Edits to a nanobody modelled against ascidian ATG12

The starting design is a nanobody (VHH) modelled against the ubiquitin-like protein ATG12 from Ascidiacea, holding it mainly through CDR3 with support from CDR2. All structures are models, and computation rather than measurement decides whether an edit strengthens, weakens or maintains binding.

Target sequence, possibly a single domain: EDAKTEDDRPTKVDVLLRPAGDAPILKKKKWQVDSAKTVEWVVGFLRKLLKCEDSDSLFLYVNQAFAPSPDRDIGSLYECFGSDEKLVLHYAKTQAWG

Starting nanobody: QVQLVESGGGSVQAGGSLRLSCAASGNISSLFILGWFRQAPGKEREGVAALLVGYGFTYYADSVKGRFTVSLDNAKNTVYLQMNSLKPEDTALYYCAADRDVESMLVLSEDNYKYWGQGTQVTVSA

Computed backbone of the complex, before any changes:
């Protein structure tokens, strides 16, 4: 997606989180995220929610297909990969597709 | 309906400590998120600390990180804000807030909170 569309994207994105691999199931899967937040920020939030230790890995994937860059914002992902007014992201403790 | 009543505010010199309390009039275990907010004169209300009930998850504004600690006592239906190393810029009316659900990962956003207390004044003098 092209970032030329100023102010066209929503300020908040509905994100549906799904586990992949052996990642634990979250009780609360649906979250609204500020579109300016990065993938890295969301991973940091999830690490706290899942009580990950510093040595644990946590990965975030779009459509079970690719891991977006940590500095990519959620609004950009939504514009490119969103569907049905939500962005589906998978989280995994091991690198799911290598 | 949940009623929240803050207490523990007062005046203290810079470097001092205060502990705020927020008593809930319902079963606090039915709440999902608890937060502390503050509003200084002429400024917008800002989130200070948040806690997700049952998760052990806490989150703090950068301006108070390392100085403030939020905690919950289920037996007393009370949430606390321990404020250490207080600075004059911490002077504000402090509010307790809560909700039965959370919508946004921005846990310090007012939009996550349906129930609010009346506020307790904290004044930090140089």
């Amino acid at each position: 997606e092209d970032a030329k569309t100023e102010d066209d994207r929503p300020t908040k994105v509905d994100v549906l989180l799904r586990p992949a691999g052996d990642a634990p199931i979250l009780k609360k899967k649906k979250w609204q995220v500020d579109s300016a937040k990065t993938v890295e920020w969301v991973v940091g939030f999830l690490r706290k929610l899942l009580k990950c230790e510093d040595s644990d890995s946590l990965f975030l994937y779009v459509n079970q297909a690719f891991a977006p860059s940590p500095d990519r914002d959620i609004g950009s992902l939504y514009e490119c990969f969103g569907s049905d007014e939500k962005l589906v992201l998978h989280y995994a403790k091991t690198q799911a597709w290598g | 309906q949940v009623q929240l009543v803050e207490s523990g505010g007062g005046s203290v010199q810079a470097g001092g400590s205060l502990r705020l309390s927020c008593a809930a009039s319902g079963n606090i275990s039915s709440l999902f998120i608890l937060g502390w907010f503050r509003q200084a004169p002429g400024k917008e209300r800002e989130g200070v600390a948040a806690l997700l009930v049952g998760y052990g998850f806490t989150y703090y504004a950068d301006s108070v990180k390392g100085r403030f600690t939020v905690s919950l006592d289920n037996a007393k239906n009370t949430v606390y804000l321990q404020m250490n190393s207080l600075k004059p810029e911490d002077t504000a009316l402090y509010y307790c807030a809560a909700d039965r659900d959370v919508e946004s990962m921005l846990v310090l956003s007012e939009d996550n909170y349906k129930y609010w207390g009346q506020g307790t004044q904290v004044t930090v003098s140089a």

Numbering runs sequentially along each chain rather than following an antibody scheme, and all edits are to the binder. Its CDR3 residues Glu103 and Met105 make backbone hydrogen bonds with target Gln32, on a strand, and Met105 reaches between that strand and a helix. In CDR2, Tyr55 and Phe57 rest on the same helix. Binder Asp101 and Asp111 form salt bridges with target Lys28 and Lys12, respectively.

The first step combines V53T, F57M and V102I. Val53 has no steady contact, Phe57 lies against target Phe45, Lys48 and Leu49, and Val102 meets target Lys28 and Trp31. The set is predicted to impair binding, so the start remains the working design. The new residues keep the same partners, leaving the decline unexplained.

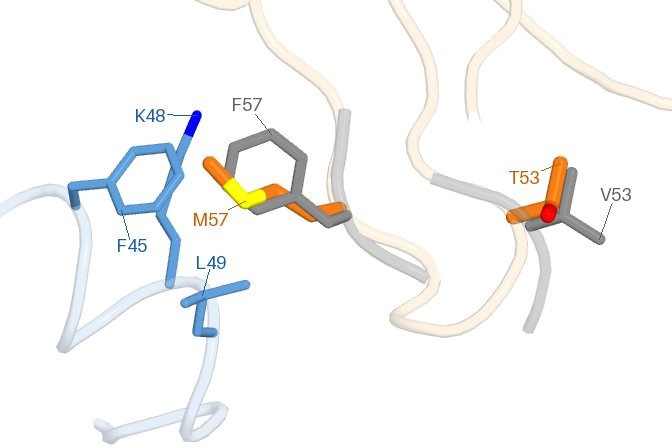
F57M and V53T near target Phe45, Lys48 and Leu49, with old side chains gray, new ones orange and target residues blue. Only one of the repeated predictions is pictured each time, with dashes for its possible hydrogen bonds; the text counts only contacts that most of the models share.

Next come F32L, D101G and E103D. Phe32 in CDR1 leans on target Lys28, Asp101 pairs with that lysine, and Glu103 bonds to the target strand. This is computed to be strongly unfavorable, and no reliable binding geometry emerges. Glycine cannot keep the salt bridge, which may contribute.

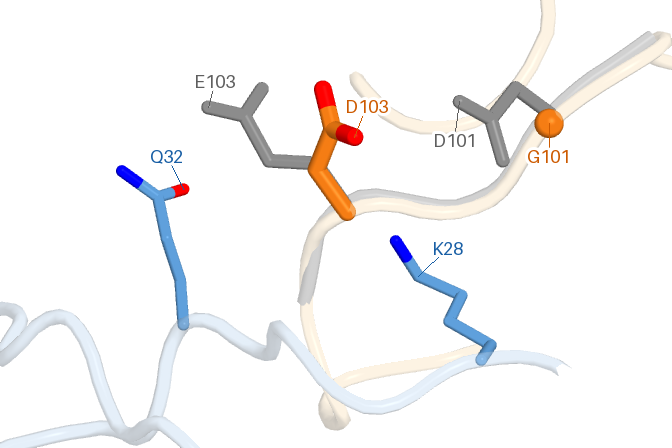
E103D and D101G with target Lys28 and Gln32.

S104P and L106K alter the neighbors of binder Met105. Ser104 hydrogen-bonds to the backbone of target Gln32, and Leu106 contacts target Asp34 and Trp41. The pair is predicted to impair binding severely. The complex cannot be modelled with confidence; proline may distort the strand pairing, or lysine may be repelled by nearby target lysines.

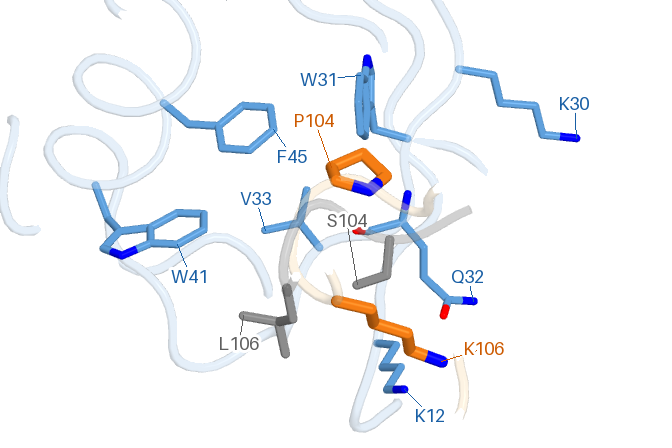
S104P and L106K, overlaid on the earlier pose, with target Lys12, Gln32 and Trp41.

The following step pairs T58D with M105F. Thr58 only grazes target Lys48, whereas Met105 nestles among target Trp31, Val33, Trp41, Val42 and Phe45. The result is computed to be highly unfavorable, with no dependable placement of the binder. A rigid ring may not fit where flexible methionine does.

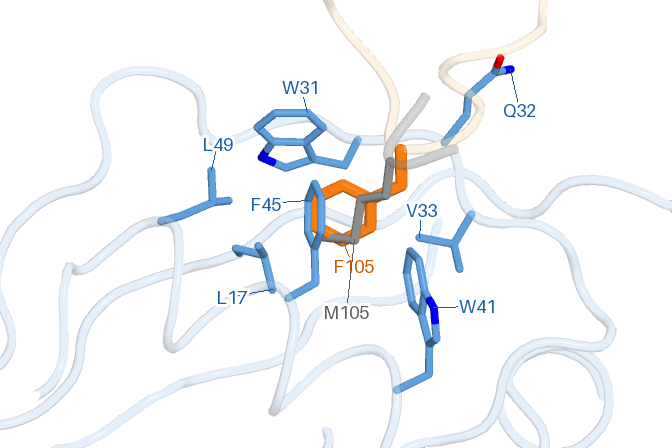
M105F with target Trp31, Val33, Trp41 and Phe45.

Y55F, Y59R and L106I follow. Tyr55 rests on target Leu49 and has a backbone hydrogen bond to Lys51, Tyr59 skims target Trp41 and Lys48, and Leu106 meets target Asp34 and Trp41. Together they are predicted to impair binding greatly. The binder's position becomes uncertain, perhaps because a hydroxyl is lost or an arginine approaches target Lys48.

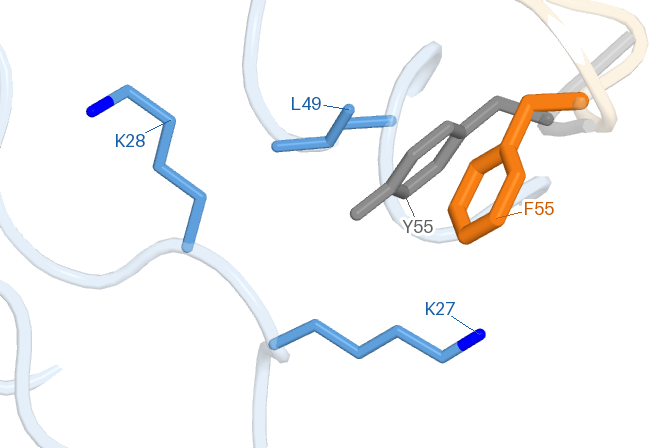
Y55F, overlaid on the earlier pose, with target Lys27, Lys28 and Leu49.

E103S and S104R change adjacent CDR3 residues that both hydrogen-bond to the backbone of target Gln32. This step is predicted to improve binding and becomes the working design. Ser103 keeps the backbone pairing, and Arg104 forms a salt bridge with target Asp34 while lying against Lys12. The new bridge plausibly outweighs both the nearby like charge and binder Leu106's loosened contact with target Trp41.

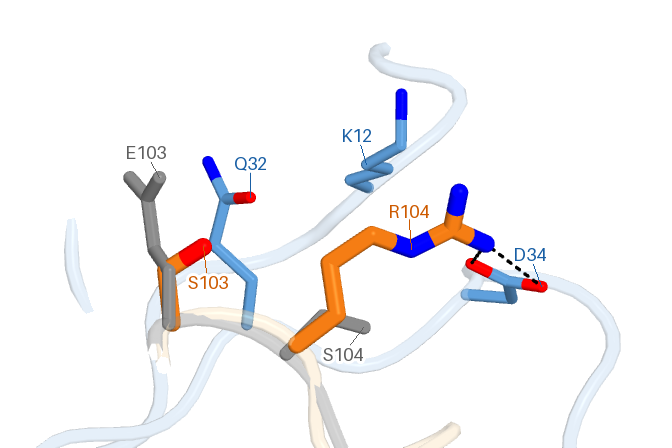
S104R and E103S with target Lys12, Gln32 and Asp34.

On this background, L52E, F57L and L106R are tried. Leu52 brushes target Trp31 and Leu49, Phe57 covers the target helix, and Leu106 now scarcely reaches target Asp34 and Trp41. The combination is computed to be very unfavorable and yields no trustworthy complex. Placing a carboxylate beside hydrophobic residues is one possible cost.

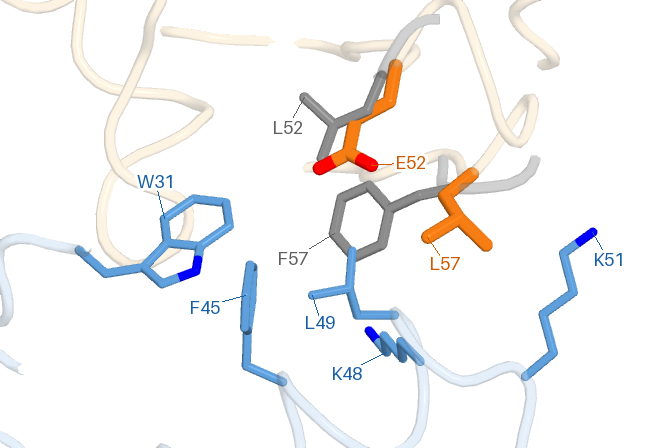
F57L and L52E, overlaid on the earlier pose, with target Trp31, Phe45 and Leu49.

L52Y and V102L enlarge two residues near target Trp31, which Leu52 touches lightly and Val102 more firmly. They are predicted to impair binding sharply. No clear arrangement is found, possibly because the new shapes fit poorly around the tryptophan.

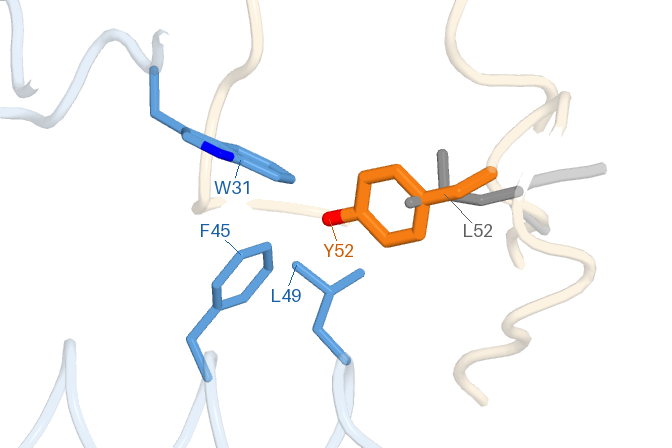
L52Y with target Trp31, Phe45 and Leu49.

F57Y adds a hydroxyl to the ring lying on target Phe45, Lys48 and Leu49, while L106K replaces a marginal contact with target Asp34 and Trp41. This too is computed to be strongly unfavorable, leaving the binding mode unresolved. Both variants with Lys106 fare badly, although each carries another edit.

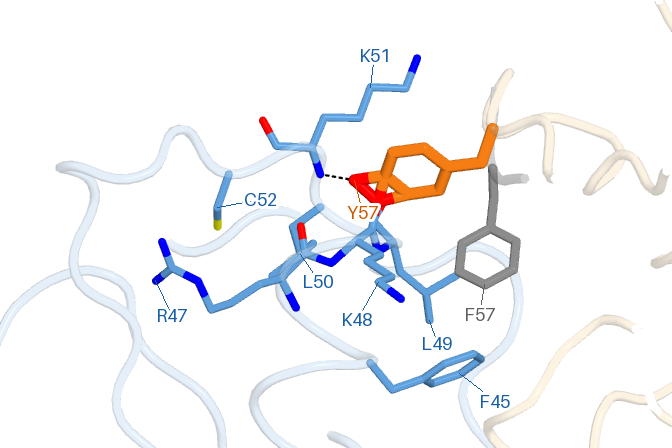
F57Y with target Phe45, Lys48 and Leu49.

Y55V comes with V107G. In the working design, Tyr55 hydrogen-bonds to the backbone of target Lys27 and Lys28 besides contacting Leu49 and Lys51, and Val107 sits against target Phe45. These truncations are predicted to impair binding heavily. The model settles on no firm pose, plausibly because both loops lose packing and the tyrosine hydroxyl is gone.

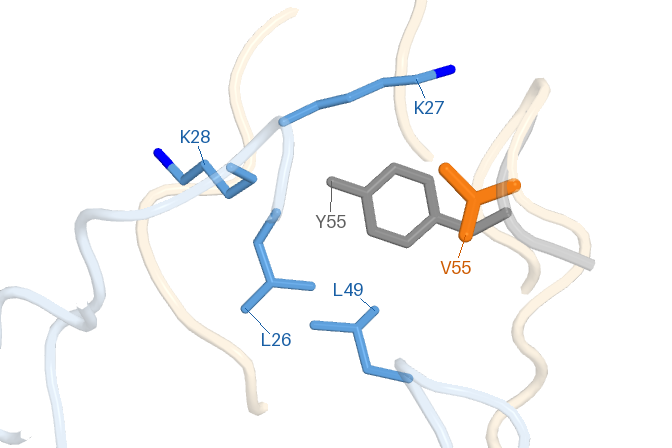
Y55V, overlaid on the earlier pose, with target Lys27, Lys28 and Leu49.

L52D, F57E and S103I affect, respectively, a light contact with target Trp31 and Leu49, the ring on the target helix, and a backbone partner of target Gln32. The trio is computed to be highly unfavorable, and its placement is unreliable. Two acids near a hydrophobic patch may be costly to strip of water.

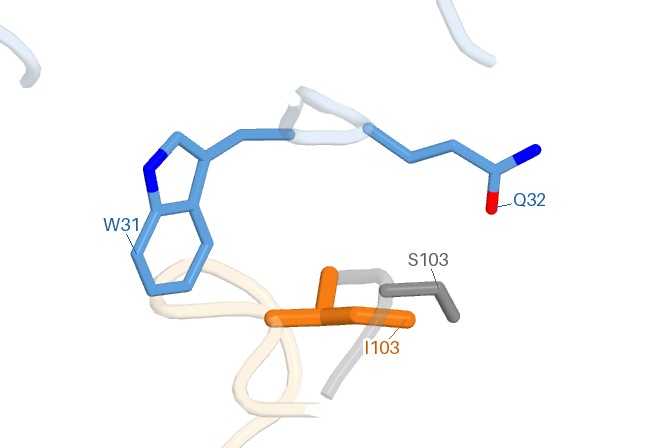
S103I, overlaid on the earlier pose, with target Trp31 and Gln32.

The next step makes Y59D and R104L. Tyr59 now lies against target Lys48, and Arg104 pairs with target Asp34. The change is predicted to impair binding. Asp59 hardly reaches the lysine, and Leu104 contacts target Lys12, Gln32 and Val33, which apparently fails to compensate for the lost ring and salt bridge.

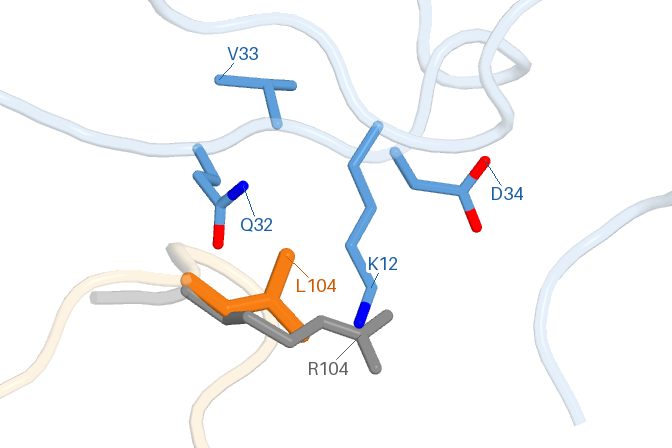
R104L with target Lys12, Gln32, Val33 and Asp34.

L31F changes a CDR1 residue with no lasting contact, and R104S removes the arginine beside target Lys12 and Asp34. This is computed to be unfavorable. Phe31 also stays clear of the target, and Ser104 touches only target Gln32, so the missing salt bridge is the likelier cause.

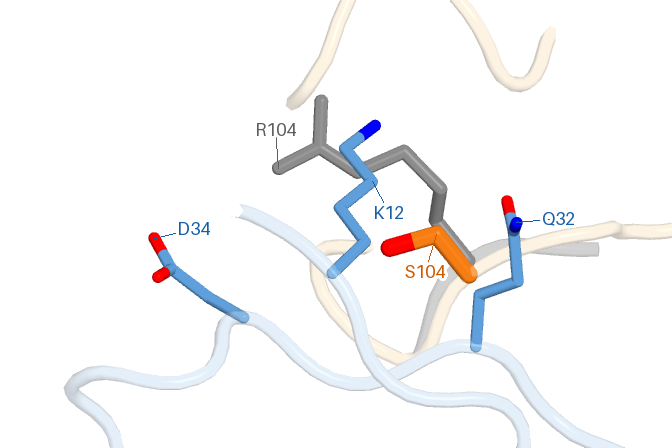
R104S with target Lys12, Gln32 and Asp34.

Y55R and L106I replace the tyrosine that meets target Lys27, Lys28 and Leu49 and the leucine that skirts target Asp34 and Trp41. A large impairment of binding is predicted, with no credible docking. Every replacement for Tyr55 so far lacks its phenolic group, which may matter, though none is tested alone.

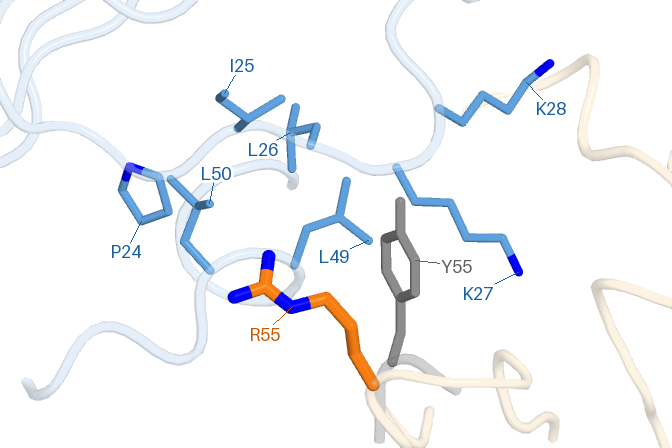
Y55R with target Lys27, Lys28 and Leu49.

R104S returns alongside D101N, altering the partners of target Asp34 and Lys28, respectively. The pair is computed to be very unfavorable. Ser104 again meets target Gln32, and Asn101 makes only faint contact with Lys28, although binder Val102 and Leu106 regain packing. The decline exceeds that of the other R104S variant, suggesting that Asp101's charge matters.

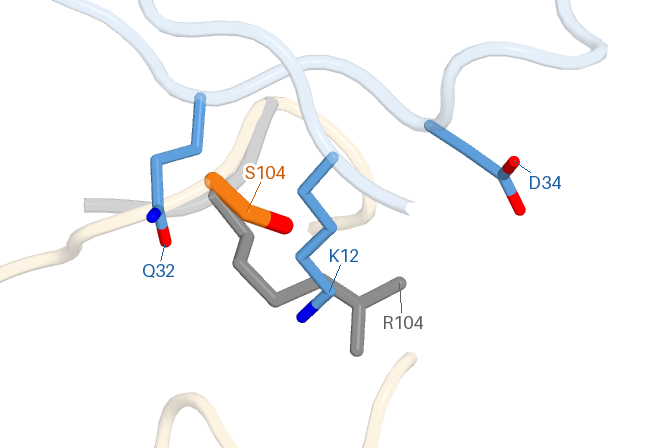
R104S with target Lys12, Gln32 and Asp34.

F57A and V102M come next. Phe57 spans target Phe45, Lys48 and Leu49, while Val102 contacts target Trp31 and bonds through its backbone to Lys28. This step is predicted to improve binding, and both edits enter the working design. Met102 keeps valine's partners, and Ala57 retains only target Leu49, but binder Tyr59 gains target Phe45 and Leu106 regains Trp41. Alanine may let its neighbors settle closer, which the larger replacements tried there might not allow.

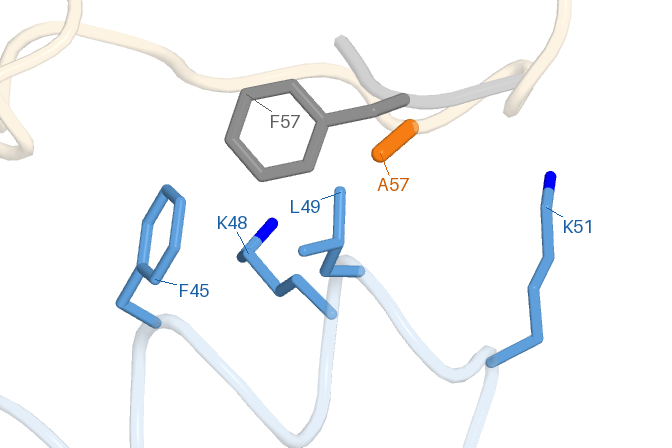
F57A with target Phe45, Lys48 and Leu49.

G54D, Y59W and L106E are then made together. Gly54 has no stable contact, Tyr59 rests on target Phe45 and Lys48 and hydrogen-bonds to the Phe45 backbone, and Leu106 touches target Trp41. The set is computed to be favorable and is carried forward. Asp54 forms a salt bridge with target Lys27, and Trp59 keeps the packing without the hydrogen bond. Glu106 lies along target Val33, Asp34, Lys37 and Trp41, bonding to the Asp34 backbone despite their like charges. Binder Met105 also reaches target Val15 and Leu17, and Asp111 regains its bridge to target Lys12. Any of these gains may contribute.

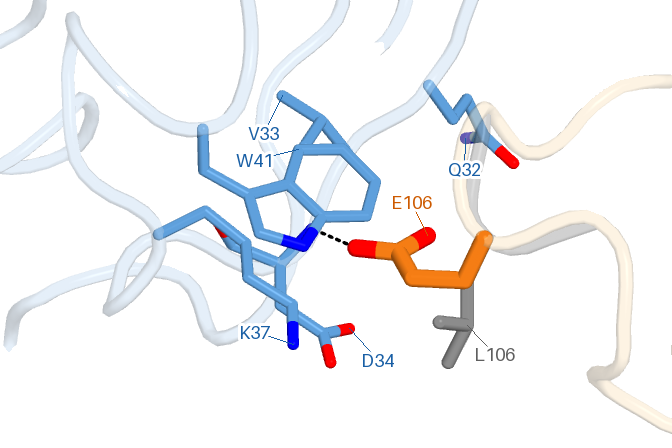
L106E with target Val33, Asp34, Lys37 and Trp41.

G56Q and M105W replace a CDR2 glycine without steady contacts and the methionine deep in the target's hydrophobic pocket. They are predicted to impair binding drastically, and no convincing complex forms. As with phenylalanine, the aromatic side chain probably overfills the pocket, though losing glycine could also strain CDR2.

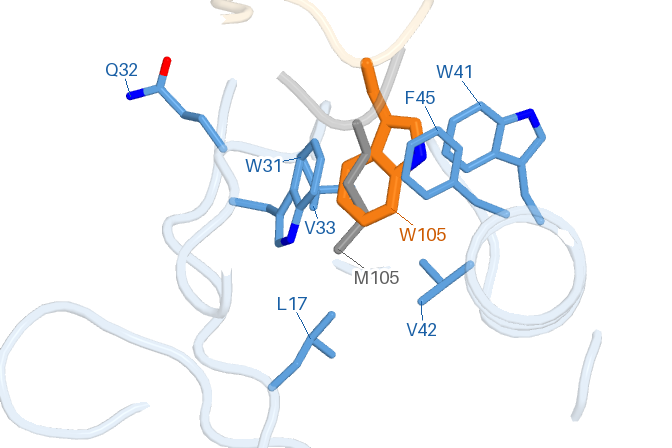
M105W with target Leu17, Trp31, Trp41 and Phe45.

T58D is paired with E106Q. Thr58 has a backbone hydrogen bond to target Lys48, and Glu106 bonds to the backbone of target Asp34. The step is computed to be unfavorable. Asp58 adds a salt bridge to Lys48, but Gln106 loses the hydrogen bond and target Val33, and binder Met105 withdraws from target Val15 and Leu17. Glutamate may therefore help seat CDR3.

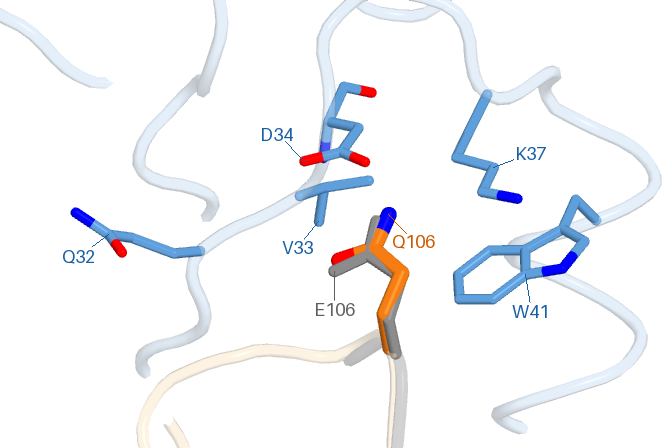
E106Q with target Val33, Asp34, Lys37 and Trp41.

The best design overall carries G54D, F57A, Y59W, V102M, E103S, S104R and L106E. It is predicted to bind far better than the start, with a confidently modelled interface.

Final nanobody: QVQLVESGGGSVQAGGSLRLSCAASGNISSLFILGWFRQAPGKEREGVAALLVDYGATWYADSVKGRFTVSLDNAKNTVYLQMNSLKPEDTALYYCAADRDMSRMEVLSEDNYKYWGQGTQVTVSA

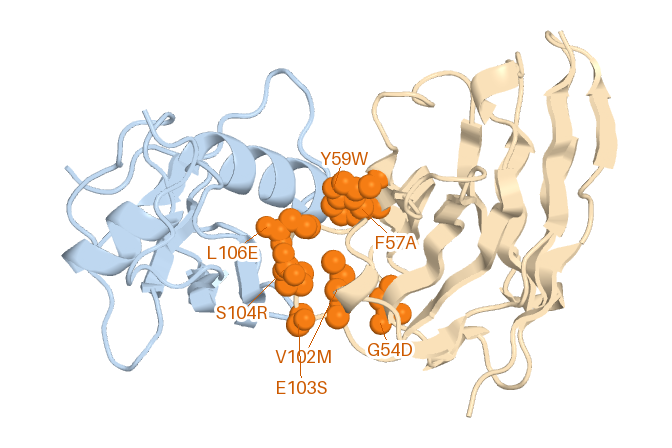
The final complex, with the target pale blue, the binder pale orange and side chains that differ from the start as orange spheres.

Because edits come in groups, preferences at single positions remain inferences. The predictions favor a CDR3 that pairs with the backbone of target Gln32 through positions 103 and 105, with flexible Met105 filling the pocket between strands and helix. Around it they favor Met102 on target Trp31, Val107 on Phase45's ring, and Glu106 bonding to the backbone of target Asp34. Charges are best matched locally: binder Asp54, Asp101 and Asp111 face target Lys27, Lys28 and Lys12, and binder Arg104 faces target Asp34. In CDR2, the models prefer Tyr55 on target Leu49, a small residue at 57, and an aromatic at 59 over target Phase45 and Lys48. They argue against aromatics at binder position 105, proline at 104, basic residues at 106, acids or added bulk at 52, and giving up Tyr55 or the charges at 101 and 104.